User: The target is the flagellar FliJ protein from Clostridia, possibly one domain of it.
Target sequence: MKKFAFQLETVMNYKNQRLESKRNEHGQAIAKVNKQKEKMAEIARKYNEVNVEFNNKKQRGIRIVEAMEYSGFLQKLDAQLKQEEASLAEMKKLEEKKRVEMVEVKIETSTLEKLKEKKFNQYKKDMQKSEELFIEEFITRKWI
Starting binder, a 91-residue minibinder: MKKKKKKKKKKKKLKKKLLKAFKEVAQDEEEAIEFLLILSSLDPALEEGKAEEILKELEEYFKEFLKNSENTENKEELLKEFEKLIKEYLE

Modelled complex:
Amino acid sequence: MKKFAFQLETVMNYKNQRLESKRNEHGQAIAKVNKQKEKMAEIARKYNEVNVEFNNKKQRGIRIVEAMEYSGFLQKLDAQLKQEEASLAEMKKLEEKKRVEMVEVKIETSTLEKLKEKKFNQYKKDMQKSEELFIEEFITRKWI
Amino acid sequence: MKKKKKKKKKKKKLKKKLLKAFKEVAQDEEEAIEFLLILSSLDPALEEGKAEEILKELEEYFKEFLKNSENTENKEELLKEFEKLIKEYLE
């Protein structure tokens, strides 16, 4: 009885290892995007806190120099948020690139898995046919 | 940078030669897909230092393929050319 042997086992193992590497790269890119979003949310919370404080002081009376300090700090935070939005956009581009790279390798591994399955099914048919021919030959010899 | 670009162009040319050699003996689309899947692994595997294992499997795949081929007149020449291309690819 012949054992089933897939001729492309080395290539398949390599591509599976490469797929896992691409999954890790994509996961790292996702983590960077999420960390950037958290950074931006923290800046946005600080902006709101300072803005509320500024408005409260304006109602109670505020010196012009102090008002300029609040306004300047809020402008700085807003500029920082816009800068971080540009950085987030670049990080999202990288994430999409890593996702596409992962999908390409996934298609290759899926194709190899289907080829291996098809060859295994053909191997089973060949073994079944070989068994049937052996039985037919045994019966024929016995009747001659 | 120029050396890397020239090396990539040489390897692309070598992969085309390998594909041509295989097409002369390929009998169906499934065999062509199998060969292309091996070839698509070569450049990444070379960068990772794993190309030798892939090329060894490719060589054995091609030998087995030639063994089952009806084109017996060219077997030794095709095998020698294929082995030469593999050695050039590793360089």
All structures and binding effects discussed here are computed, not measured, and may be mistaken. The first variant makes two substitutions in the binder, E to D at position 48 in helix 2 and F to K at position 65 in helix 3. How does it compare with the starting design?

Expert: It is predicted to improve binding, so both substitutions are carried forward and this variant becomes the incumbent, the best design so far. E48 hydrogen-bonds to the target's Y14 and rests against it, and D48 does the same with a shorter side chain. F65 has no steady contact, while K65 comes near target K119, a like charge that should not help by itself. Binder P44 also gains contact with Y14. The acid at 48 is evidently compatible with a shorter side chain, but the contacts don't show which substitution brings the gain.

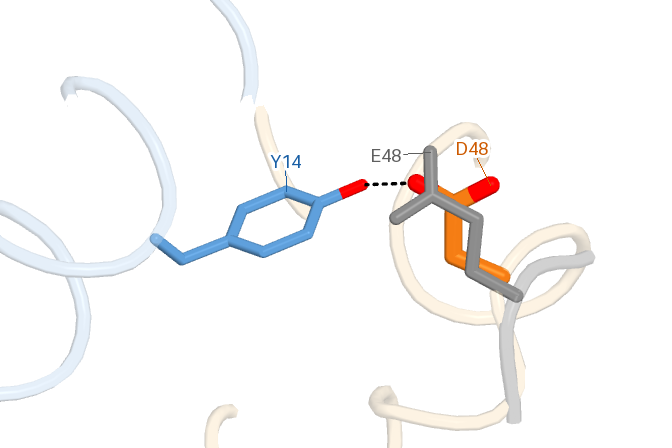
Close-up of E48D, with the old side chain in gray, the new one in orange and the target's Y14 in blue. Only one of the repeated predictions is pictured each time, with dashes for its possible hydrogen bonds; a bond that most other predictions lack is treated as absent in the text.

User: Next, in helix 2, E to D at position 30 and S to H at position 40. Does that pair help?

Expert: Predicted binding is about unchanged, and the incumbent stays. E30 touches target L115 and K118 and forms a salt bridge with K118. D30 keeps the salt bridge and the L115 contact but loses the one with the K118 side chain's flank. S40 gives up its hydrogen bond to target K15, and H40 only grazes E108. Elsewhere, P44 loses its contact with Y14 and K50 its hydrogen bond to Q17. The retained negative charge at 30 may be what limits the damage.

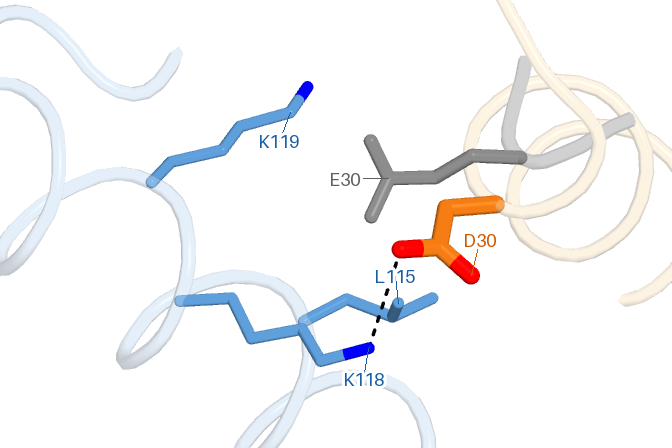
Close-up of E30D beside the target's L115, K118 and K119.

User: What about A to I at position 45 in helix 2, together with E to L at position 53 in helix 3?

Expert: The predicted effect is strongly negative, so neither is kept. In the incumbent, A45 lies against target Y14, and its backbone hydrogen-bonds to that residue. E53 makes only a slight contact with T10. The variant's binding arrangement is not predicted with confidence, so its new contacts can't be read. A plausible reason is size: I45 is much bulkier than alanine where the binder sits close to Y14. L53 changes at the same time, though, so the blame can't be assigned.

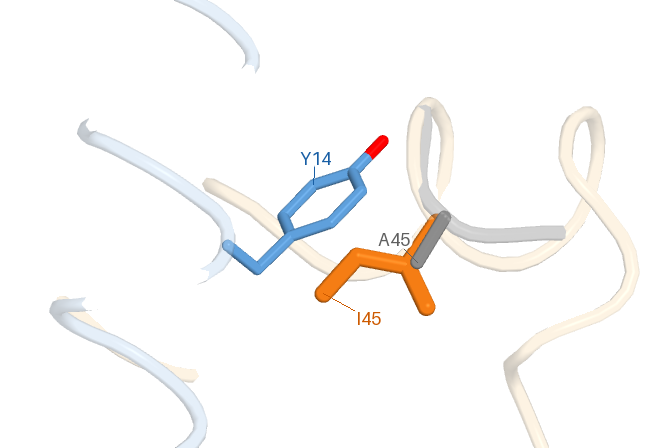
Close-up of A45I beside the target's Y14.

User: Now three at once: S to E at position 40 in helix 2, then E to K at position 57 and Y to A at position 61 in helix 3.

Expert: This variant is far inferior by the score, and the incumbent stands. E57 is among the busiest residues in the interface. It touches target Q7, L8 and T10, and its side chain hydrogen-bonds to T10 and to the backbone of E9, T10 and V11. Y61 covers Q7 and L8, and S40 hydrogen-bonds to K15. No trustworthy placement emerges for the triple variant. K57 reverses a charge and A61 removes an aromatic ring, so either could plausibly hurt, but the trio doesn't separate them.

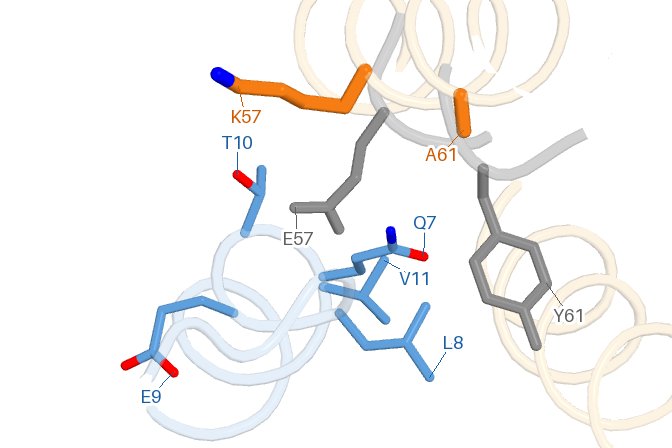
Close-up of E57K and Y61A, with the target's Q7, L8, E9, T10 and V11.

User: Suppose position 57 becomes alanine instead, E to A, alongside S to A at position 41 in helix 2?

Expert: Predicted binding is reduced, and the pair is dropped. A57 loses the whole hydrogen-bond network to T10 and the E9–V11 backbone, leaving a faint contact with V11. A41 still touches target Y14 but no longer hydrogen-bonds to K15. The likely reason is lost polarity, since alanine's side chain can't form hydrogen bonds. Both positions lose some, so this variant alone doesn't say which matters more.

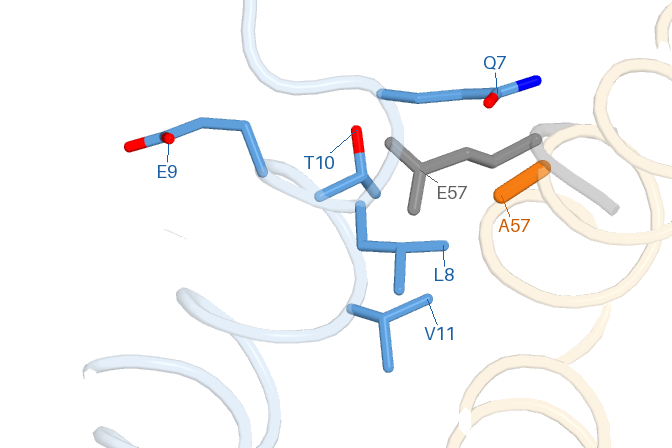
Close-up of E57A beside the target's Q7, L8, E9, T10 and V11.

User: Then keep E57, and try S to A at position 41 again with E to D at positions 60 and 64, both in helix 3.

Expert: This one is predicted to be beneficial, so A41, D60 and D64 join D48 and K65 in a new incumbent. A41 again keeps Y14 and gives up the hydrogen bond to K15. D60 loses a marginal contact with Q7, while D64 keeps its hydrogen bond to Q7 with less side-chain contact. The backbone hydrogen bond from L37 to K15 also disappears. The contacts mostly shrink, so they don't explain the gain. Still, S41A is acceptable in this company, which makes E57A the likelier culprit in the previous variant.

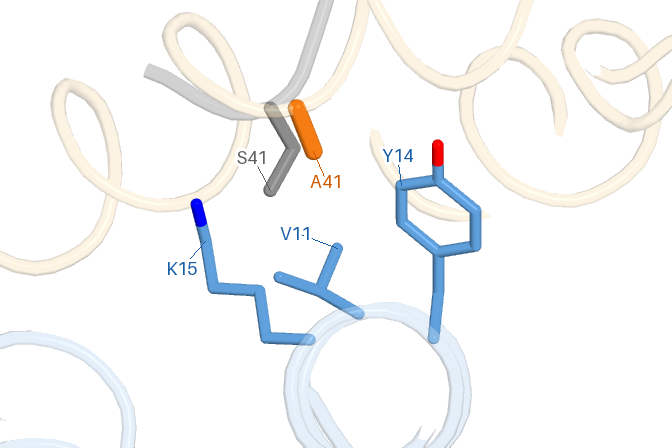
Close-up of S41A beside the target's V11, Y14 and K15.

User: With that as the reference, consider L to Q at position 37, S to K at position 40, I to P at position 54 and E to D at position 57.

Expert: It is predicted to impair binding badly; all four are discarded. L37 sits against target E108, T111 and L112, S40 hydrogen-bonds to K15, and I54 touches T10, V11 and Y14. E57 holds its network around T10 and V11. The variant has no reliable modelled arrangement. One plausible cause is P54, because proline tends to disrupt a helix, but Q37, K40 and D57 each alter a contact residue too, and their shares remain unknown.

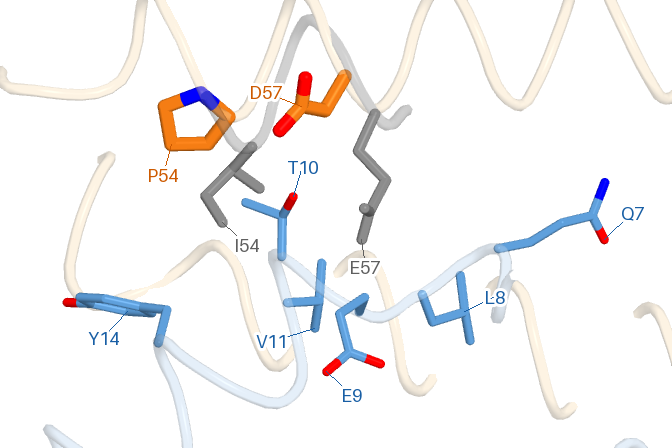
Close-up of I54P and E57D, with the variant laid onto the earlier design's pose, beside the target's Q7, L8, E9, T10, V11 and Y14.

User: How about E to F at position 34 and I to L at position 38 in helix 2, with E to K at position 57 and D to N at position 64 in helix 3?

Expert: Predicted binding is much reduced, and the incumbent holds. E34 touches target L8 and L115 and forms a salt bridge with K119. I38 lies against L8 and V11, and D64 hydrogen-bonds to Q7. The model can't settle on a dependable complex for the variant. F34 and K57 both discard a negative charge that the incumbent uses, which may contribute. I38L is a milder change, but its effect is hidden by the others.

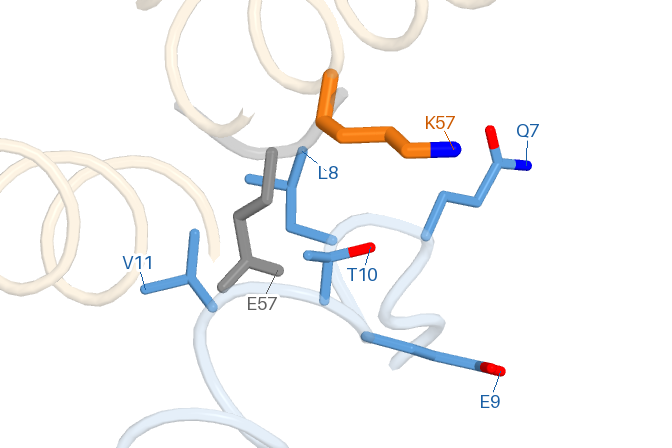
Close-up of E57K beside the target's Q7, L8, E9, T10 and V11.

User: Try E to A at position 57 again, now paired with K to E at position 12 in helix 1.

Expert: The variant is predicted to be deleterious, so nothing carries over. Position 12 has no steady target contact before or after. At 57, alanine once more trades the T10 and V11 hydrogen bonds, and the contacts with Q7, L8 and T10, for a slight touch on V11. I54 loses T10 as well. With two different partners, E57A now accompanies a predicted loss each time, consistent with the missing polar group being the problem.

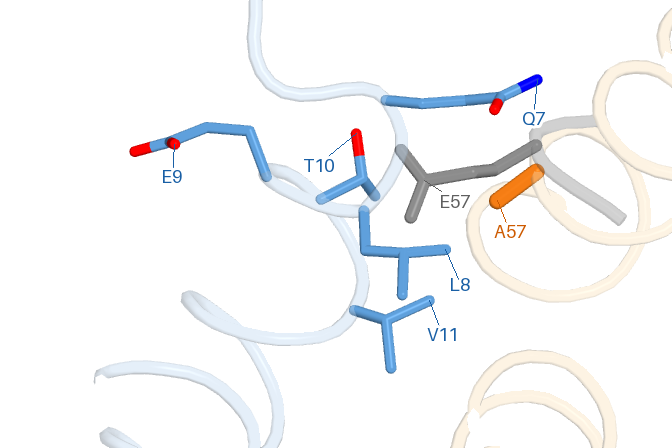
Close-up of E57A beside the target's Q7, L8, E9, T10 and V11.

User: And K to R at position 11 in helix 1 with A to I at position 32 in helix 2?

Expert: The pair is predicted to be roughly neutral, and the incumbent is retained. Neither residue has a steady target contact in either version. K11R also preserves the positive charge. Some contacts shift elsewhere: L37 gains L8 but loses E108, E30 loses L115, and S40 loses its hydrogen bond to K15. Those shifts don't translate into a clear predicted difference.

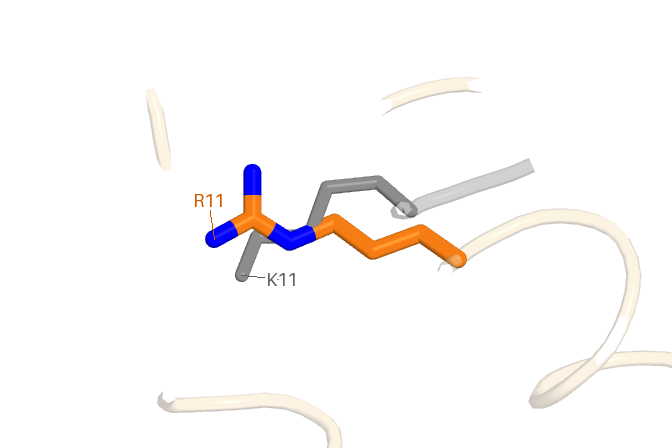
Close-up of K11R, where no target residue is close enough to be drawn.

User: What happens with E to A at position 30, K to R at position 50 and E to D at position 57?

Expert: A large predicted loss follows, and the three are rejected. E30 touches target L115 and has salt bridges with K118 and K119. K50 meets Y14 and hydrogen-bonds to Q17, while E57 anchors the T10 region. There is no dependable placement of the variant to compare. A30 removes the negative charge facing two lysines, a reasonable suspect. R50 and D57 keep their charges but change size or shape, and neither can be cleared.

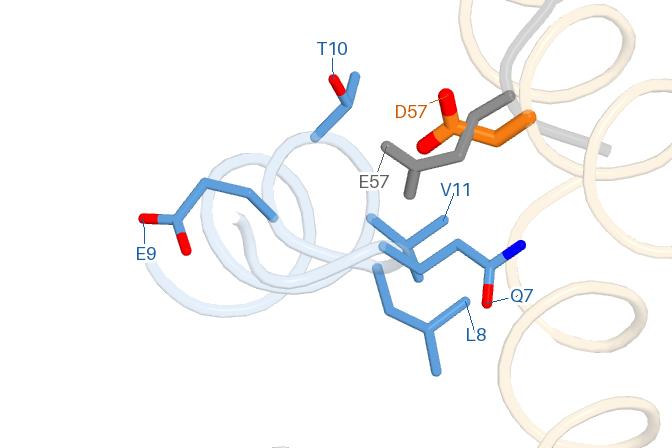
Close-up of E57D beside the target's Q7, L8, E9, T10 and V11.

User: Consider E to D at position 30 again, this time with D to Y at position 48.

Expert: This is predicted to be severely deleterious, leaving the incumbent in place. D30 keeps its contact with L115 and its salt bridge with K118, but loses the one with K119. Y48 gives up the hydrogen bond to target Y14 and only skims that residue. K50 loses both Y14 and Q17. Since E30D came with little predicted change earlier, D48Y is the likelier source, perhaps because tyrosine is too large here.

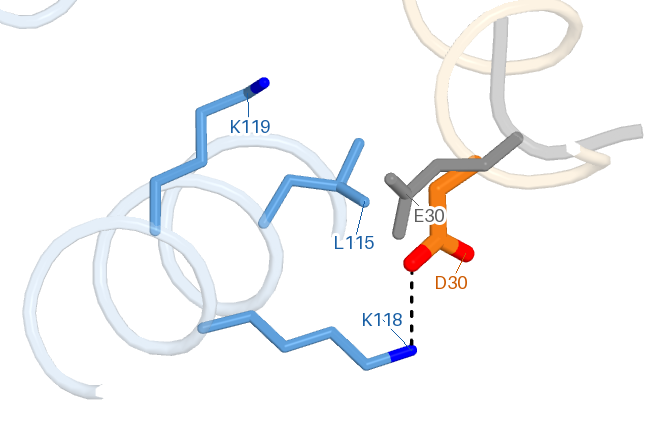
Close-up of E30D beside the target's L115, K118 and K119.

User: Next, E to R at position 34, L to Q at position 37, A to E at position 45 and E to A at position 57.

Expert: Binding is predicted to be greatly impaired, and none of the four is adopted. They replace the salt bridge to K119, the nonpolar contact with T111 and L112, the small residue beside Y14 and the hydrogen-bonding hub at T10. The modelled complex is too uncertain to show what replaces them. R34 would put positive charge near K119, so repulsion is one plausible factor among several.

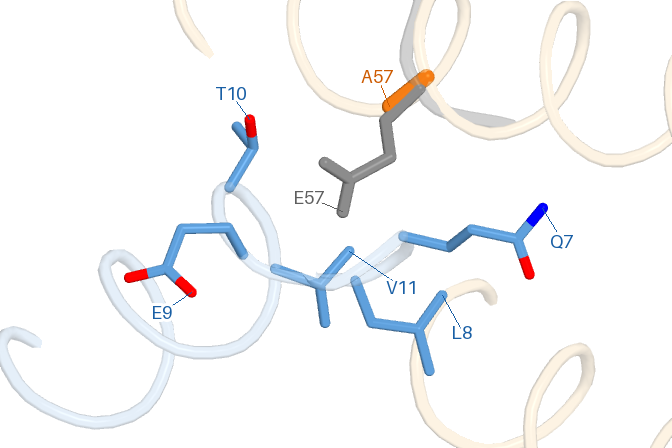
Close-up of E57A, with the variant laid onto the earlier design's pose, beside the target's Q7, L8, E9, T10 and V11.

User: Does E to A at position 57 fare differently with D to N at position 64 and L to K at position 85 in helix 4?

Expert: It is far inferior to the incumbent in the predictions. A57 retains only faint contact with T10 and V11, and I54 loses T10. N64 touches Q7 but lacks D64's hydrogen bond to it. Position 85 has no steady target contact in either version. The loss of E57's hydrogen bonds probably contributes again. This drop is larger than in the two earlier pairs with A57, and the contacts don't settle whether N64 or K85 adds the rest.

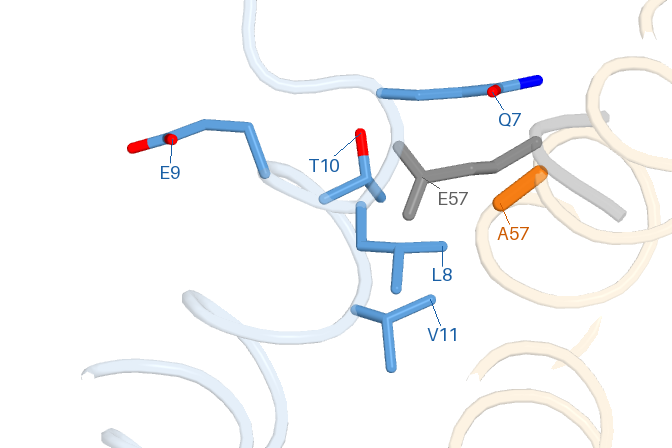
Close-up of E57A beside the target's Q7, L8, E9, T10 and V11.

User: Now two in helix 2: E to Q at position 34 and A to L at position 41.

Expert: Predicted binding is worse, so E34 and A41 remain. Q34 loses the salt bridge with K119 and the contact with L8, though it keeps L115 and adds T111. L41 keeps Y14 and gains K15. Meanwhile E30 loses L115 and its salt bridge with K119, and L37 loses L112. Removing the charge at 34 is a sensible explanation for part of the loss, but L41 may also play a role.

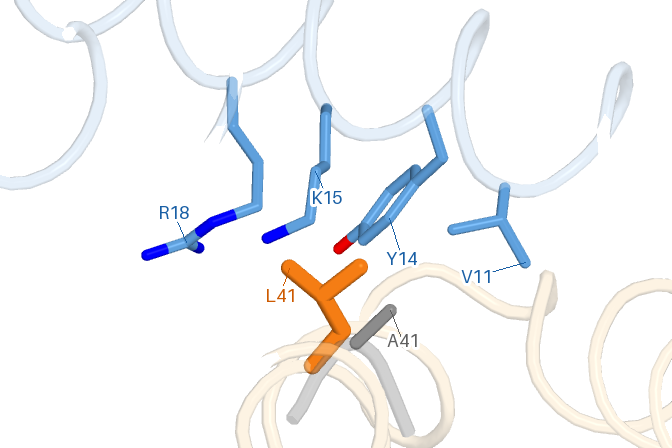
Close-up of A41L beside the target's V11, Y14, K15 and R18.

User: What about I to M at position 33, P to Y at position 44 and A to L at position 45, plus E to Q at position 53?

Expert: The predicted effect is heavily negative, and the incumbent survives. P44 and A45 both use their backbones to hydrogen-bond to target Y14; P44 also touches Y14 and R18, and A45 touches Y14. I33 and E53 make only minor contacts, with T111 and T10. The variant's pose is unreliable. Added bulk at 44 and 45 could crowd Y14, though the four substitutions can't be separated.

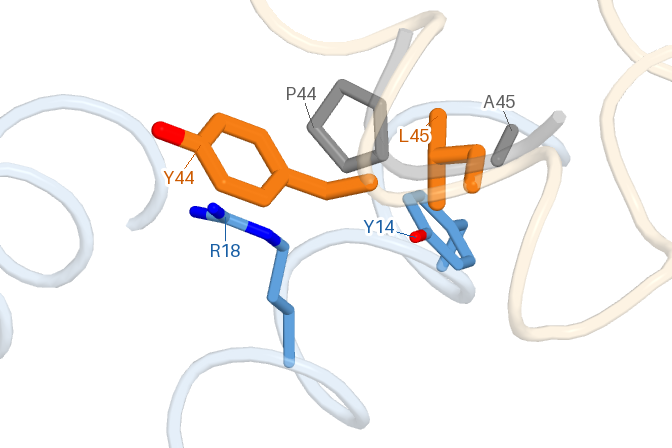
Close-up of P44Y and A45L, with the variant laid onto the earlier design's pose, beside the target's Y14 and R18.

User: And I to L at position 33, E to D at position 34, A to W at position 41 and K to N at position 50?

Expert: It is predicted to be much worse than the incumbent, which stays unchanged. A41 is a small residue against Y14, and W41 is far larger, so crowding is a plausible cause. D34 keeps the charge of E34 on a shorter side chain, whereas N50 drops the positive charge of K50, which meets Y14 and Q17. Without a credible predicted complex, the individual contributions stay open.

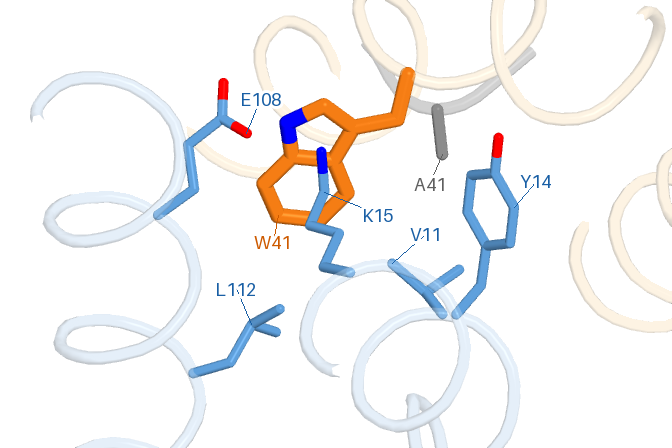
Close-up of A41W, with the variant laid onto the earlier design's pose, beside the target's V11, Y14, K15, E108 and L112.

User: Consider four others: K to E at position 9 and E to I at position 24 in helix 1, F to A at position 35 in helix 2, and L to A at position 58 in helix 3.

Expert: Predicted binding is improved, and all four enter the incumbent. None of these positions has a steady target contact before or after. Instead, the backbone of L37 regains its hydrogen bond to K15 and K65 gains one to Q7, while I38 loses V11. These indirect shifts may help, but the contacts don't identify which substitution matters or why.

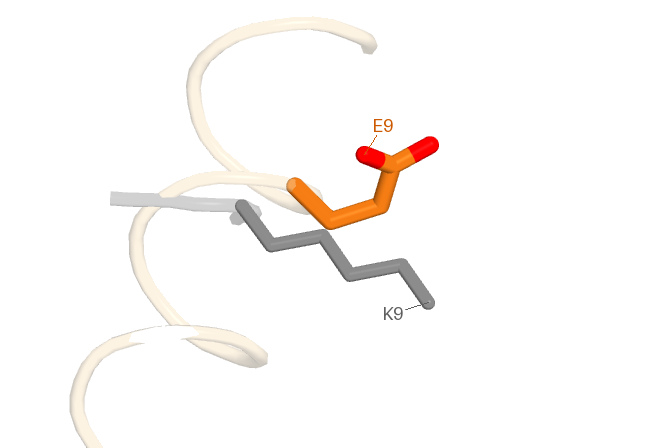
Close-up of K9E in the binder, where no target residue is close enough to be drawn.

User: Against that incumbent, how do L to M at position 37, A to K at position 41 and Y to H at position 61 perform together?

Expert: They are predicted to be strongly deleterious, so all three are refused. L37 contacts E108, T111 and L112, A41 lightly meets V11, Y14 and K15, and Y61 covers Q7 and L8. The variant can't be placed with confidence. K41 would bring a positive charge near target K15, a plausible liability, but M37 and H61 also change contact residues.

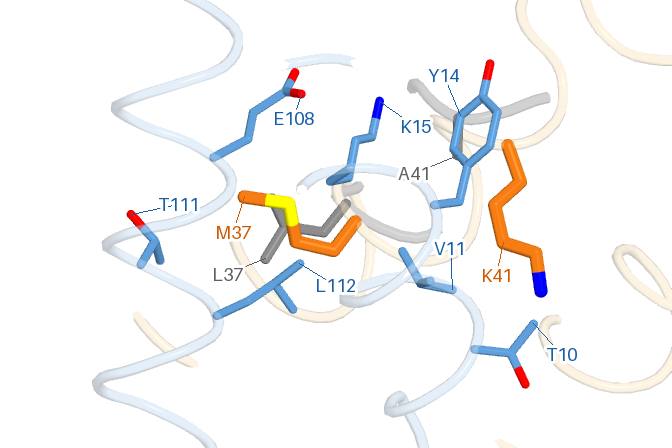
Close-up of L37M and A41K beside the target's T10, V11, Y14, K15, E108, T111 and L112.

User: Which design finishes best, and what does this target want from a binder?

Expert: The best is the incumbent carrying K9E, E24I, F35A, S41A, E48D, L58A, E60D, E64D and F65K, with predicted binding far better than the starting design's.
Final binder sequence: MKKKKKKKEKKKKLKKKLLKAFKIVAQDEEEAIEALLILSALDPALEDGKAEEILKEAEDYFKDKLKNSENTENKEELLKEFEKLIKEYLE

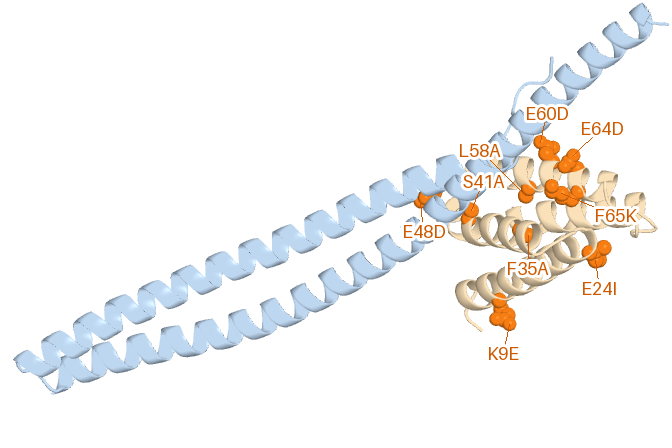
The whole final complex, target pale blue and binder pale orange, with side chains that differ from the start shown as orange spheres.

User: Which positions carry that interface, and what should a designer avoid?

Expert: The predictions favor glutamate at 57 most clearly. It serves Q7, L8 and the T10 region, and every variant with A, D or K there loses, although always with other substitutions. Y61 covers Q7 and L8; its replacements by A and H also lose, in company.

Around Y14, the predictions favor small residues at 41 and 45, P44, and a short acid at 48. Serine and alanine both work at 41, while larger residues at these positions appear only in losing variants. Keep K50 and I54 too, though their substitutions are never isolated.

Facing K118 and K119, acids at 30 and 34 suit the positive charge. Aspartate at 30 looks tolerable, but at 34 glutamate is the safer choice. L37 offers a nonpolar side chain to T111 and L112, and neither Q nor M succeeds there in combination.

Avoid losing the acid at 57, adding bulk beside Y14, or placing new positive charge near the target's lysines without a reason. K65 shows that this last rule isn't absolute. Substitutions away from the interface can still matter, and their contacts may not reveal why.